# Editing a nanobody against a high-potential iron-sulfur protein

The target is a high-potential iron-sulfur protein from Comamonadaceae.

Target sequence: MVDEKEPQAVTLSYVSDASRVDKTKFPAYAAGSRCSTCALYQGAPSDASGPCPLFQGKRVAASGWCSAWAKKA

Starting nanobody, numbered sequentially along the chain: QVQLQESGGGLVQAGGSLRLSCAASGSISRFFMMDWDRQAPGKQRELVATIFINGGTEYADSVKGRFTISRDNAKNTVYLQMNSLKPEDTAVYYCNAYVSDYGGIAGRYWGQGTQVTVSS

Predicted starting complex, target first:
């Protein structure tokens, strides 16, 4: 599991719960933006966590978020 | 908008080398990930190499030890050094970049591709 304090998580402003996103810092943040809805997320819909390529396959929380979030196509 | 421009492709004999460049321009605030993919006629597009924002790299098994991906952050340019080329490396090589603009909106952008042909 990705730790919010590790260097890559700090670089990407990763949080394990999207409710903690700093909307002042990230004003483009919109409801529903979380790892489980992200274009890069590799977990199954029912999983609590899944792999993310930005963390080289390490698992991110499905309810988490980072500043590289993009909607699935 | 973000635009990607590949260069460095061409015809080379087996055993030779080429260096591909992918220059990114436009409204780029952060550069999260860059891939080189390739597609040979009649085949599926395959991932060749990836470089991440932290400098980490990954390679397809078929190119490990022969290809090296690198990045010049000052120029927003990613390179693919291709050594010991084989005829089976013949393909159109595409770069794509996962970036955010200054508004914090992330997305993936693709170049138009550059042809690499390796003759026996």
């Amino acid at each position: 599991m990705v730790d919010e304090k590790e260097p890559q998580a700090v670089t990407l402003s990763y949080v394990s719960d999207a409710s903690r996103v700093d909307k002042t810092k990230f004003p483009a943040y919109a409801a529903g933006s979380r790892c489980s809805t992200c274009a890069l997320y590799q977990g199954a819909p029912s999983d609590a966590s899944g792999p993310c390529p930005l963390f080289q396959g390490k698992r991110v929380a499905a309810s988490g978020w980072c500043s590289a979030w993009a909607k699935k196509a | 908008q973000v635009q990607l421009q590949e260069s460095g492709g061409g015809l080379v004999q087996a055993g030779g080398s080429l260096r591909l460049s992918c220059a990114a321009s436009g409204s780029i605030s952060r550069f999260f990930m860059m891939d080189w993919d390739r597609q040979a006629p009649g085949k599926q597009r395959e991932l060749v190499a990836t470089i991440f924002i932290n400098g980490g790299t990954e390679y397809a098994d078929s190119v490990k030890g022969r290809f090296t991906i690198s990045r010049d952050n000052a120029k927003n340019t990613v390179y693919l050094q291709m050594n010991s080329l084989k005829p089976e490396d013949t393909a159109v090589y595409y770069c794509n970049a996962y970036v955010s603009d200054y508004g914090g909106i992330a997305g993936r952008y693709w170049g138009q591709g550059t042809q690499v042909t390796v003759s026996s």

All structures and binding effects here are model predictions, so experiments might show something different.

## The CDR3 loop

The first candidate is Tyr98Met. In the binder's CDR3, Tyr98 packs against the target's Leu40, Ala68 and Ala70 and hydrogen-bonds to the backbone of both alanines. Checked in silico, the edit looks like a downgrade. The model cannot place this binder with confidence, perhaps because methionine offers neither a flat ring nor a hydroxyl. The starting design remains the running best.

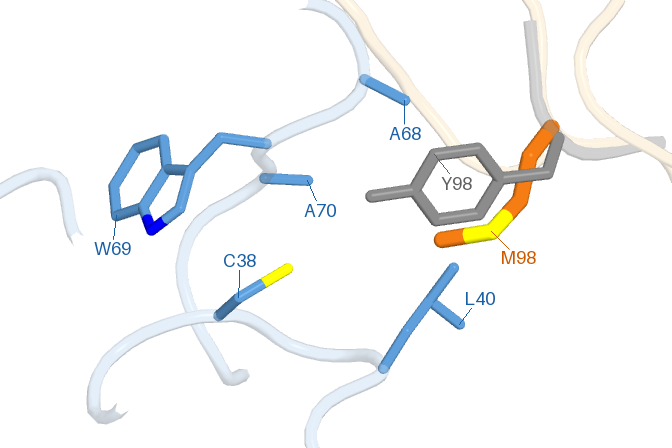
Tyr98Met laid onto the earlier pose near the target's Leu40, Ala68 and Ala70, with the old side chain gray, the new one orange and target residues blue. These views use one predicted model apiece and draw its polar contacts as dashes; only those that persist from model to model count as bonds in the text.

Gly103Ala adds a methyl group to a CDR3 residue that only grazes the target's Ala28. The predicted grip loosens, and no reliable pose emerges. So faint a contact does not explain the loss, and the glycine stays.

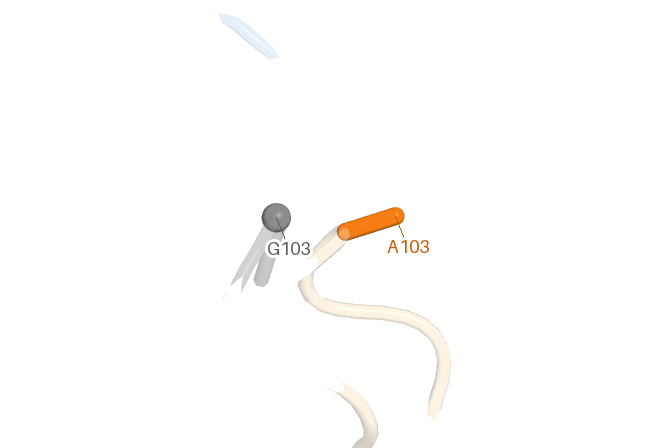
Gly103Ala, with no target residue close enough to be drawn.

Tyr98Arg puts a long, charged side chain in place of the ring lying against the target's Leu40, Ala68 and Ala70. The edit sharply lowers predicted affinity, leaving the pose uncertain. Arginine can donate hydrogen bonds, but its charge probably sits poorly among these nonpolar side chains.

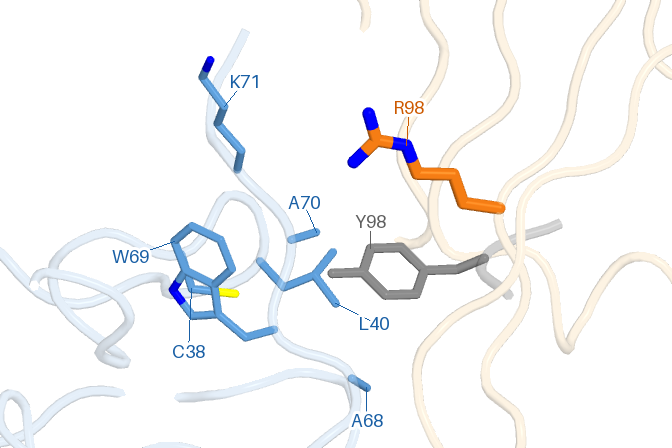
Tyr98Arg beside the target's Leu40, Ala68, Ala70 and Lys71.

## Positions facing the target's loops

The next candidate combines Phe52Arg and Ala106Asn. The binder's Phe52, in CDR2, rests on the target's Pro53 and Gln56, while Ala106, in CDR3, rests on the target's Ala68. The computed effect on binding is positive, and this becomes the running best.

Arg52 hydrogen-bonds to the target's Pro53 backbone and packs against its Leu54 and Gln56. Asn106 bonds to the backbone of the target's Ser67, Ala68 and Trp69, packing against the latter two. The binder's Met33 also gains contact with Pro53. Loops often leave backbone groups exposed, and both new side chains probably help by pairing with them, although their shares cannot be separated.

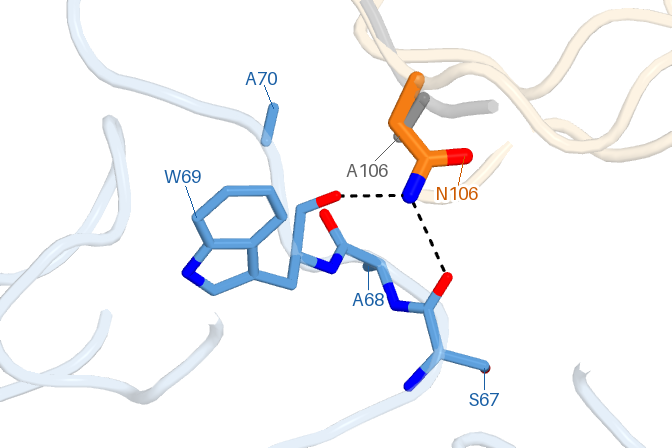
Ala106Asn beside the target's Ser67, Ala68, Trp69 and Ala70.

Arg52Met with Asn106Leu replaces both of those backbone-binding residues with nonpolar ones of roughly similar size. The model estimates greatly diminished binding and finds no dependable pose. Filling the space is apparently not enough without the polar groups, so the running best stands.

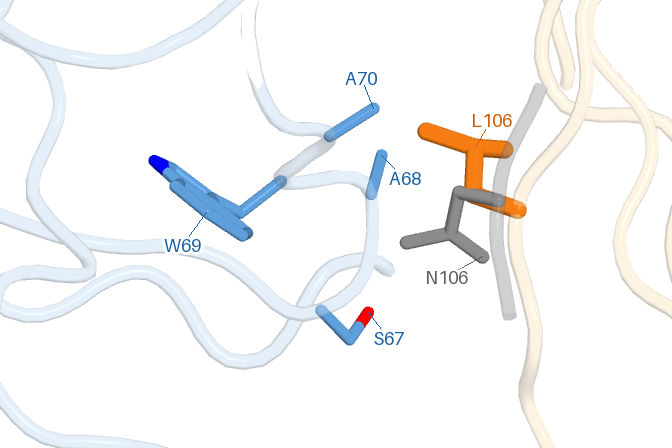
Asn106Leu laid onto the earlier pose beside the target's Ser67 through Ala70.

## The aromatic contacts and their surroundings

Tyr98Ile and Gly103Thr introduce branched side chains into CDR3, replacing the ring on the target's Leu40, Ala68 and Ala70 and the glycine near its Ala28. In silico, this is a major downgrade with no trustworthy pose. Isoleucine presumably cannot reproduce the tyrosine's reach or bonding, but edits at each position have already cost something alone.

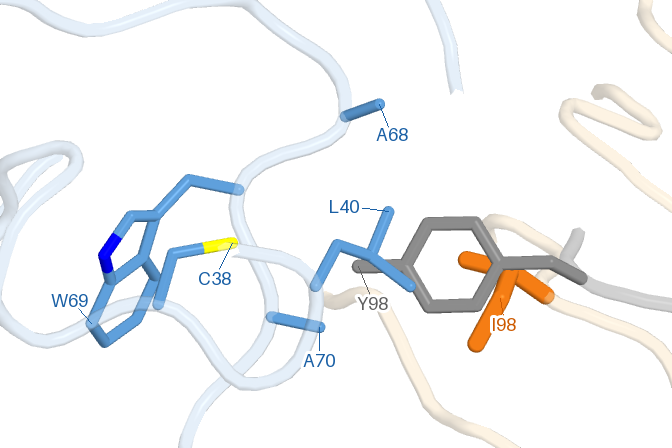
Tyr98Ile beside the target's Cys38, Leu40, Ala68 and Ala70.

Phe32Leu shrinks a CDR1 residue that now lies against the target's Leu12, Ser67 and Ala68, while Arg52Phe restores the original ring in place of the Pro53 backbone bond. The modelled grip becomes much looser, and the binder's placement is unresolved. Reduced packing, the missing bond or both could be responsible.

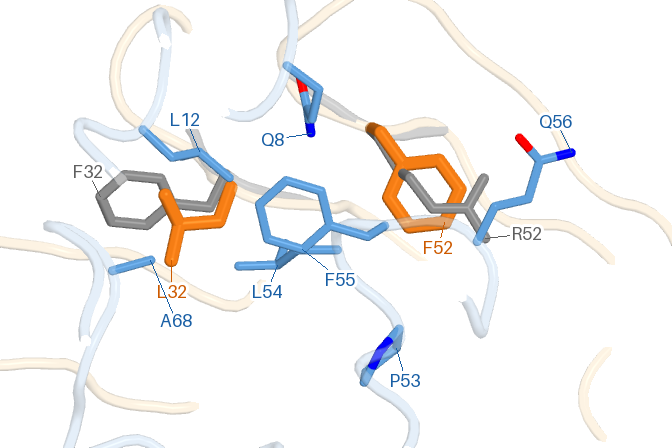
Phe32Leu and Arg52Phe laid onto the earlier pose near the target's Leu12, Pro53, Leu54, Gln56 and Ala68.

Arg30Thr comes with Tyr98Trp. In CDR1, Arg30 hydrogen-bonds to the target's Thr11 backbone and to its Ser67, while Tyr98 covers the Leu40 patch. The pair lowers computed affinity steeply and yields no convincing pose. Threonine is probably too short to bridge the arginine's partners, and tryptophan, though aromatic, has a different shape and donor position from tyrosine.

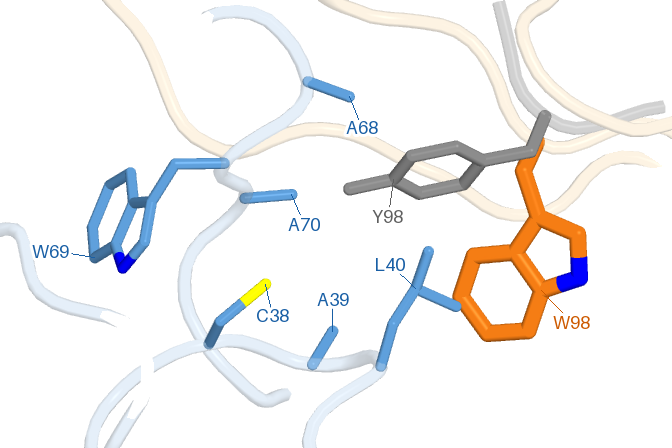
Tyr98Trp laid onto the earlier pose near the target's Ala39, Leu40, Ala68 and Ala70.

Gly103Ile and Arg108Met change CDR3 residues that merely brush the target's Ala28 and Leu40, respectively. The predicted effect is strongly negative, with no settled pose. These light contacts do not account for so large a change.

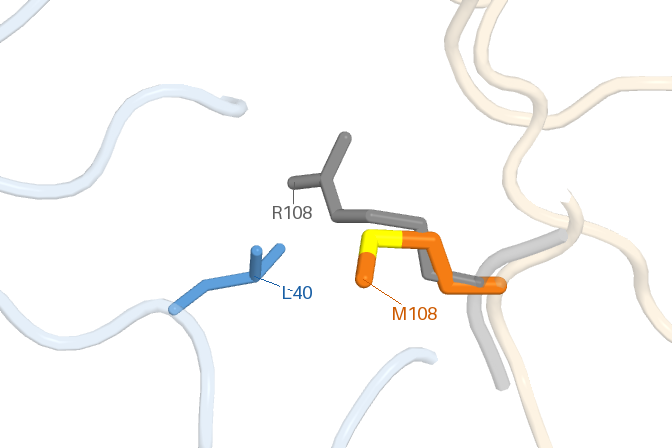
Arg108Met laid onto the earlier pose beside the target's Leu40.

Phe32Leu returns with Asn106Tyr, altering the ring on the target's Leu12, Ser67 and Ala68 and the amide bonded to its backbone from Ser67 to Trp69. The model estimates far weaker binding and cannot seat the binder reliably. Tyrosine's hydroxyl lies much farther out than asparagine's amide and may miss those partners, though the leucine could also contribute.

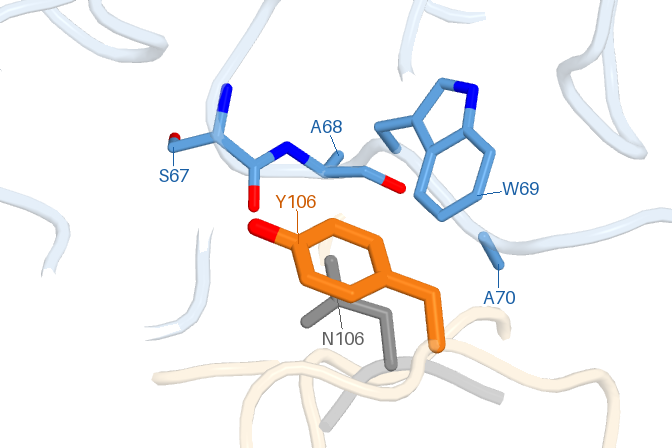
Asn106Tyr laid onto the earlier pose beside the target's Ser67 through Ala70.

## CDR2 and the rim of the interface

Ile53Thr and Thr57Tyr both lie in CDR2, where Ile53 packs against the target's helical Thr11 and Thr57 skims its Gln56. Tested computationally, they look like a severe downgrade, and the pose is doubtful. Threonine may supply too little nonpolar surface at position 53, or tyrosine too much bulk at 57.

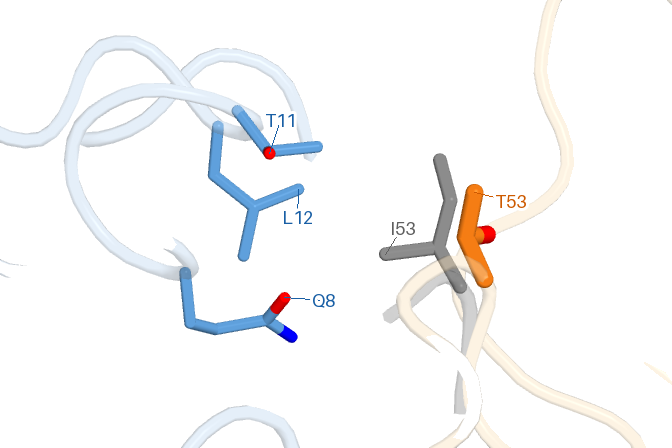
Ile53Thr laid onto the earlier pose near the target's Gln8, Thr11 and Leu12.

Arg108Phe alone changes the CDR3 arginine that lightly touches the target's Leu40. The predicted grip weakens greatly, with no clear pose. The contacts offer little explanation, but a nearby leucine evidently does not guarantee that a hydrophobic replacement will help.

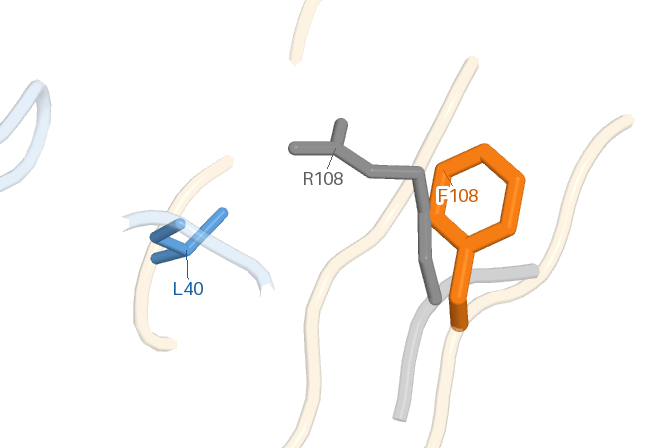
Arg108Phe laid onto the earlier pose beside the target's Leu40.

Arg52Met and Ile53Val remove the group bonded to the target's Pro53 backbone and trim the side chain on its Thr11. Together they cut predicted affinity heavily and leave the pose undetermined. Methionine's inability to replace that bond is a plausible cause, although the smaller valine may matter too.

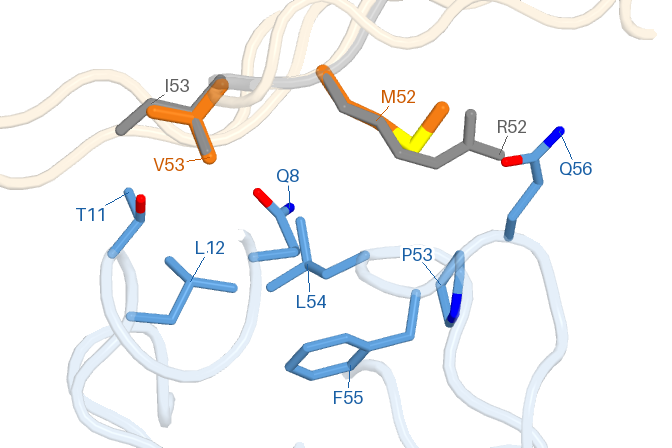
Arg52Met and Ile53Val laid onto the earlier pose near the target's Thr11, Pro53, Leu54 and Gln56.

Tyr102Glu and Gly103Tyr change neighbours in CDR3. Tyr102 has no lasting contact with the target, and Gly103 only grazes its Ala28. The modelled effect is positive, and both edits enter the running best. Neither new residue touches the target consistently, but the binder's Asn106 now also packs against the target's Ala70. An indirect change in loop shape is possible, and position 103 can evidently do without glycine in this setting.

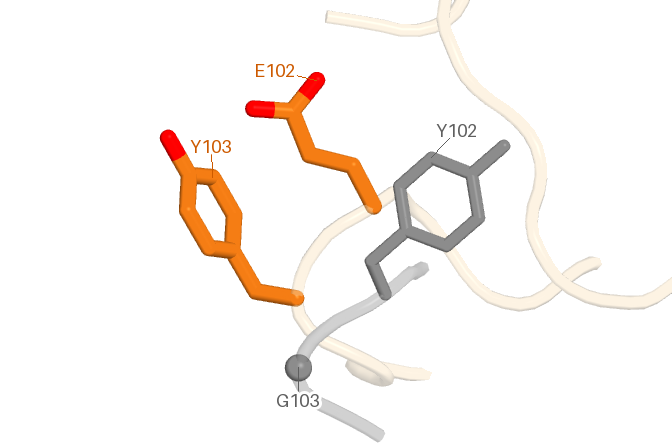
Tyr102Glu and Gly103Tyr, with no target residue close enough to be drawn.

## Around Ala68 and Gln56 of the target

Phe32Ile and Tyr98Lys replace the two binder rings that meet the target's Ala68, one also covering its Leu12 and the other its Leu40. The model estimates a large loss of binding and gives no secure pose. Both flat packing surfaces disappear, and lysine probably brings an unwelcome charge to a nonpolar patch.

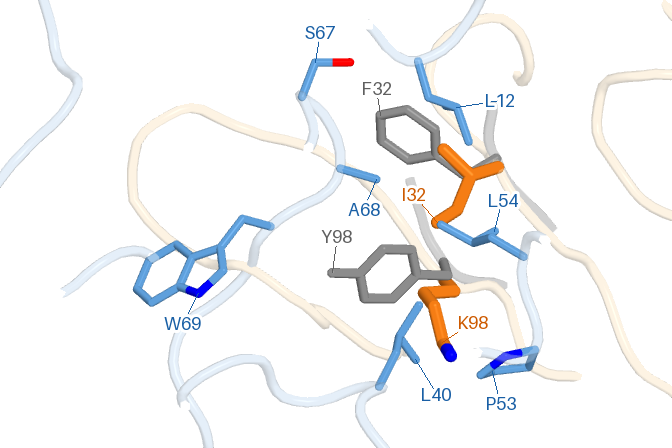
Phe32Ile and Tyr98Lys laid onto the earlier pose near the target's Leu12, Leu40, Ser67 and Ala68.

Phe32Trp enlarges the ring on the target's Leu12, Ser67 and Ala68, and Arg52Tyr replaces the arginine on its Pro53, Leu54 and Gln56. In silico, this is a substantial downgrade. Trp32 keeps the same partners, but Tyr52 retains only Gln56. The binder's Tyr98 picks up the target's Leu54, yet Arg30 loses its bond to the target's Ser67, and the binder's Asn54 leaves the target's Gln8. The larger ring may displace its neighbours, adding to the cost of the lost Pro53 bond.

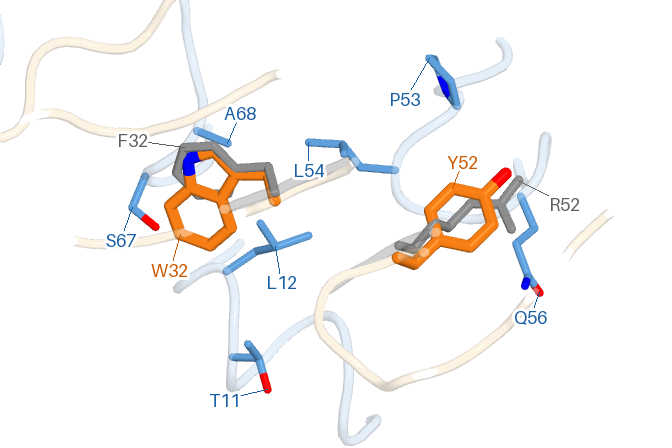
Phe32Trp and Arg52Tyr near the target's Leu12, Pro53, Leu54, Gln56 and Ala68.

Arg52Tyr is next paired with Asn106Ala, changing the residues bonded to the target's backbone at Pro53 and from Ser67 to Trp69. The computed grip is far looser. Tyr52 again packs only against the target's Gln56, and Ala106 only against its Ala68. Tyr98 again reaches the target's Leu54, which apparently cannot compensate for the missing hydrogen bonds.

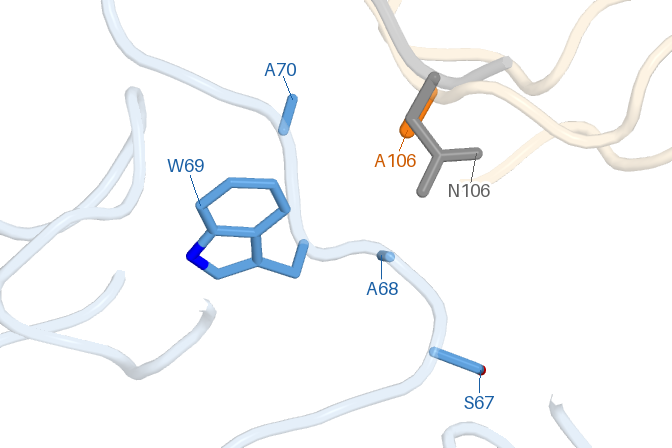
Asn106Ala beside the target's Ser67 through Ala70.

Arg30Thr with Asn106Val replaces the arginine linking the target's Thr11 and Ser67 and the asparagine along its Ser67 to Ala70 stretch. Predicted affinity falls sharply, and no credible pose remains. Valine's side chain cannot hydrogen-bond and threonine has little reach, so the target's Ser67 probably loses both partners.

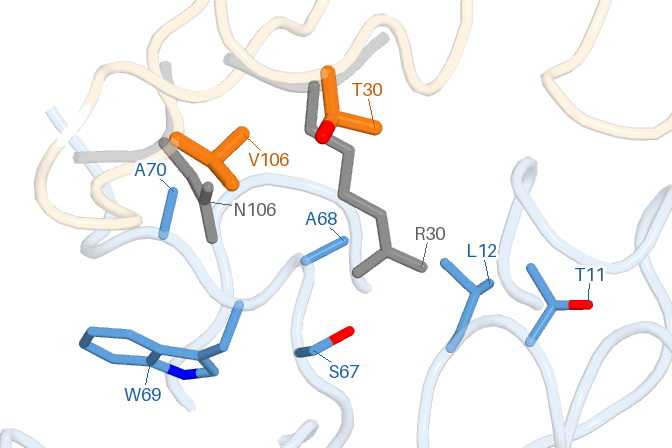
Arg30Thr and Asn106Val laid onto the earlier pose near the target's Thr11 and Ser67 through Ala70.

Gly56Thr adds a side chain to a CDR2 position with no persistent target contact. The predicted effect is positive, and the edit is kept. The binder's Thr56 packs against the target's Gln56, probably extending the interface beside Arg52 without disturbing its backbone bond.

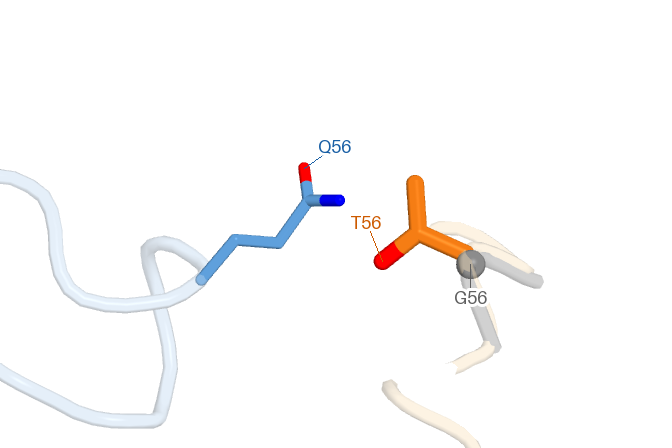
Gly56Thr in the binder beside the target's Gln56.

## What this target wants from a binder

The best design carries Phe52Arg, Gly56Thr, Tyr102Glu, Gly103Tyr and Ala106Asn. It is predicted to bind far better than the start, with moderate confidence in its interface.

Final sequence: QVQLQESGGGLVQAGGSLRLSCAASGSISRFFMMDWDRQAPGKQRELVATIRINGTTEYADSVKGRFTISRDNAKNTVYLQMNSLKPEDTAVYYCNAYVSDEYGINGRYWGQGTQVTVSS

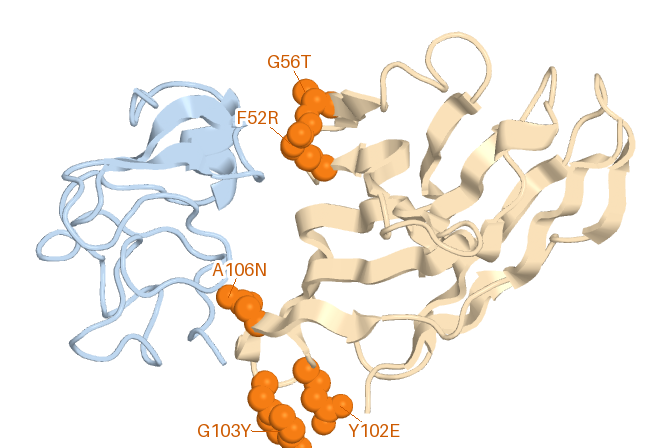
The final complex, with the target pale blue, the binder pale orange and side chains that differ from the start as orange spheres.

The predictions favor polar groups placed to meet the target's backbone. In the binder, that means a long donor, Arg52, for the target's Pro53 and a compact amide, Asn106, for its Ser67 to Trp69. Arg30 similarly reaches the target's Thr11 backbone and its Ser67. These positions were only changed alongside others, so their individual contributions remain inferred.

They also favor well-fitted packing. Tyrosine at binder position 98 combines a ring on the target's Leu40, Ala68 and Ala70 with backbone bonding, and every candidate replacing it fares worse. The binder's Phe32 covers the target's Leu12, Ser67 and Ala68, and its Met33 covers Leu40, Pro53 and Leu54. Toward the edges, the binder's Ile53, Asn54 and Thr56 meet the target's Thr11, Gln8 and Gln56, respectively.

The predictions argue against trading backbone-binding side chains for hydrophobic bulk, resizing Phe32 or putting charge at position 98. Nor are lightly touching positions free to change: losing Arg108 is predicted to be costly, and the outcome at binder position 103 varies with the replacement and its accompanying edits.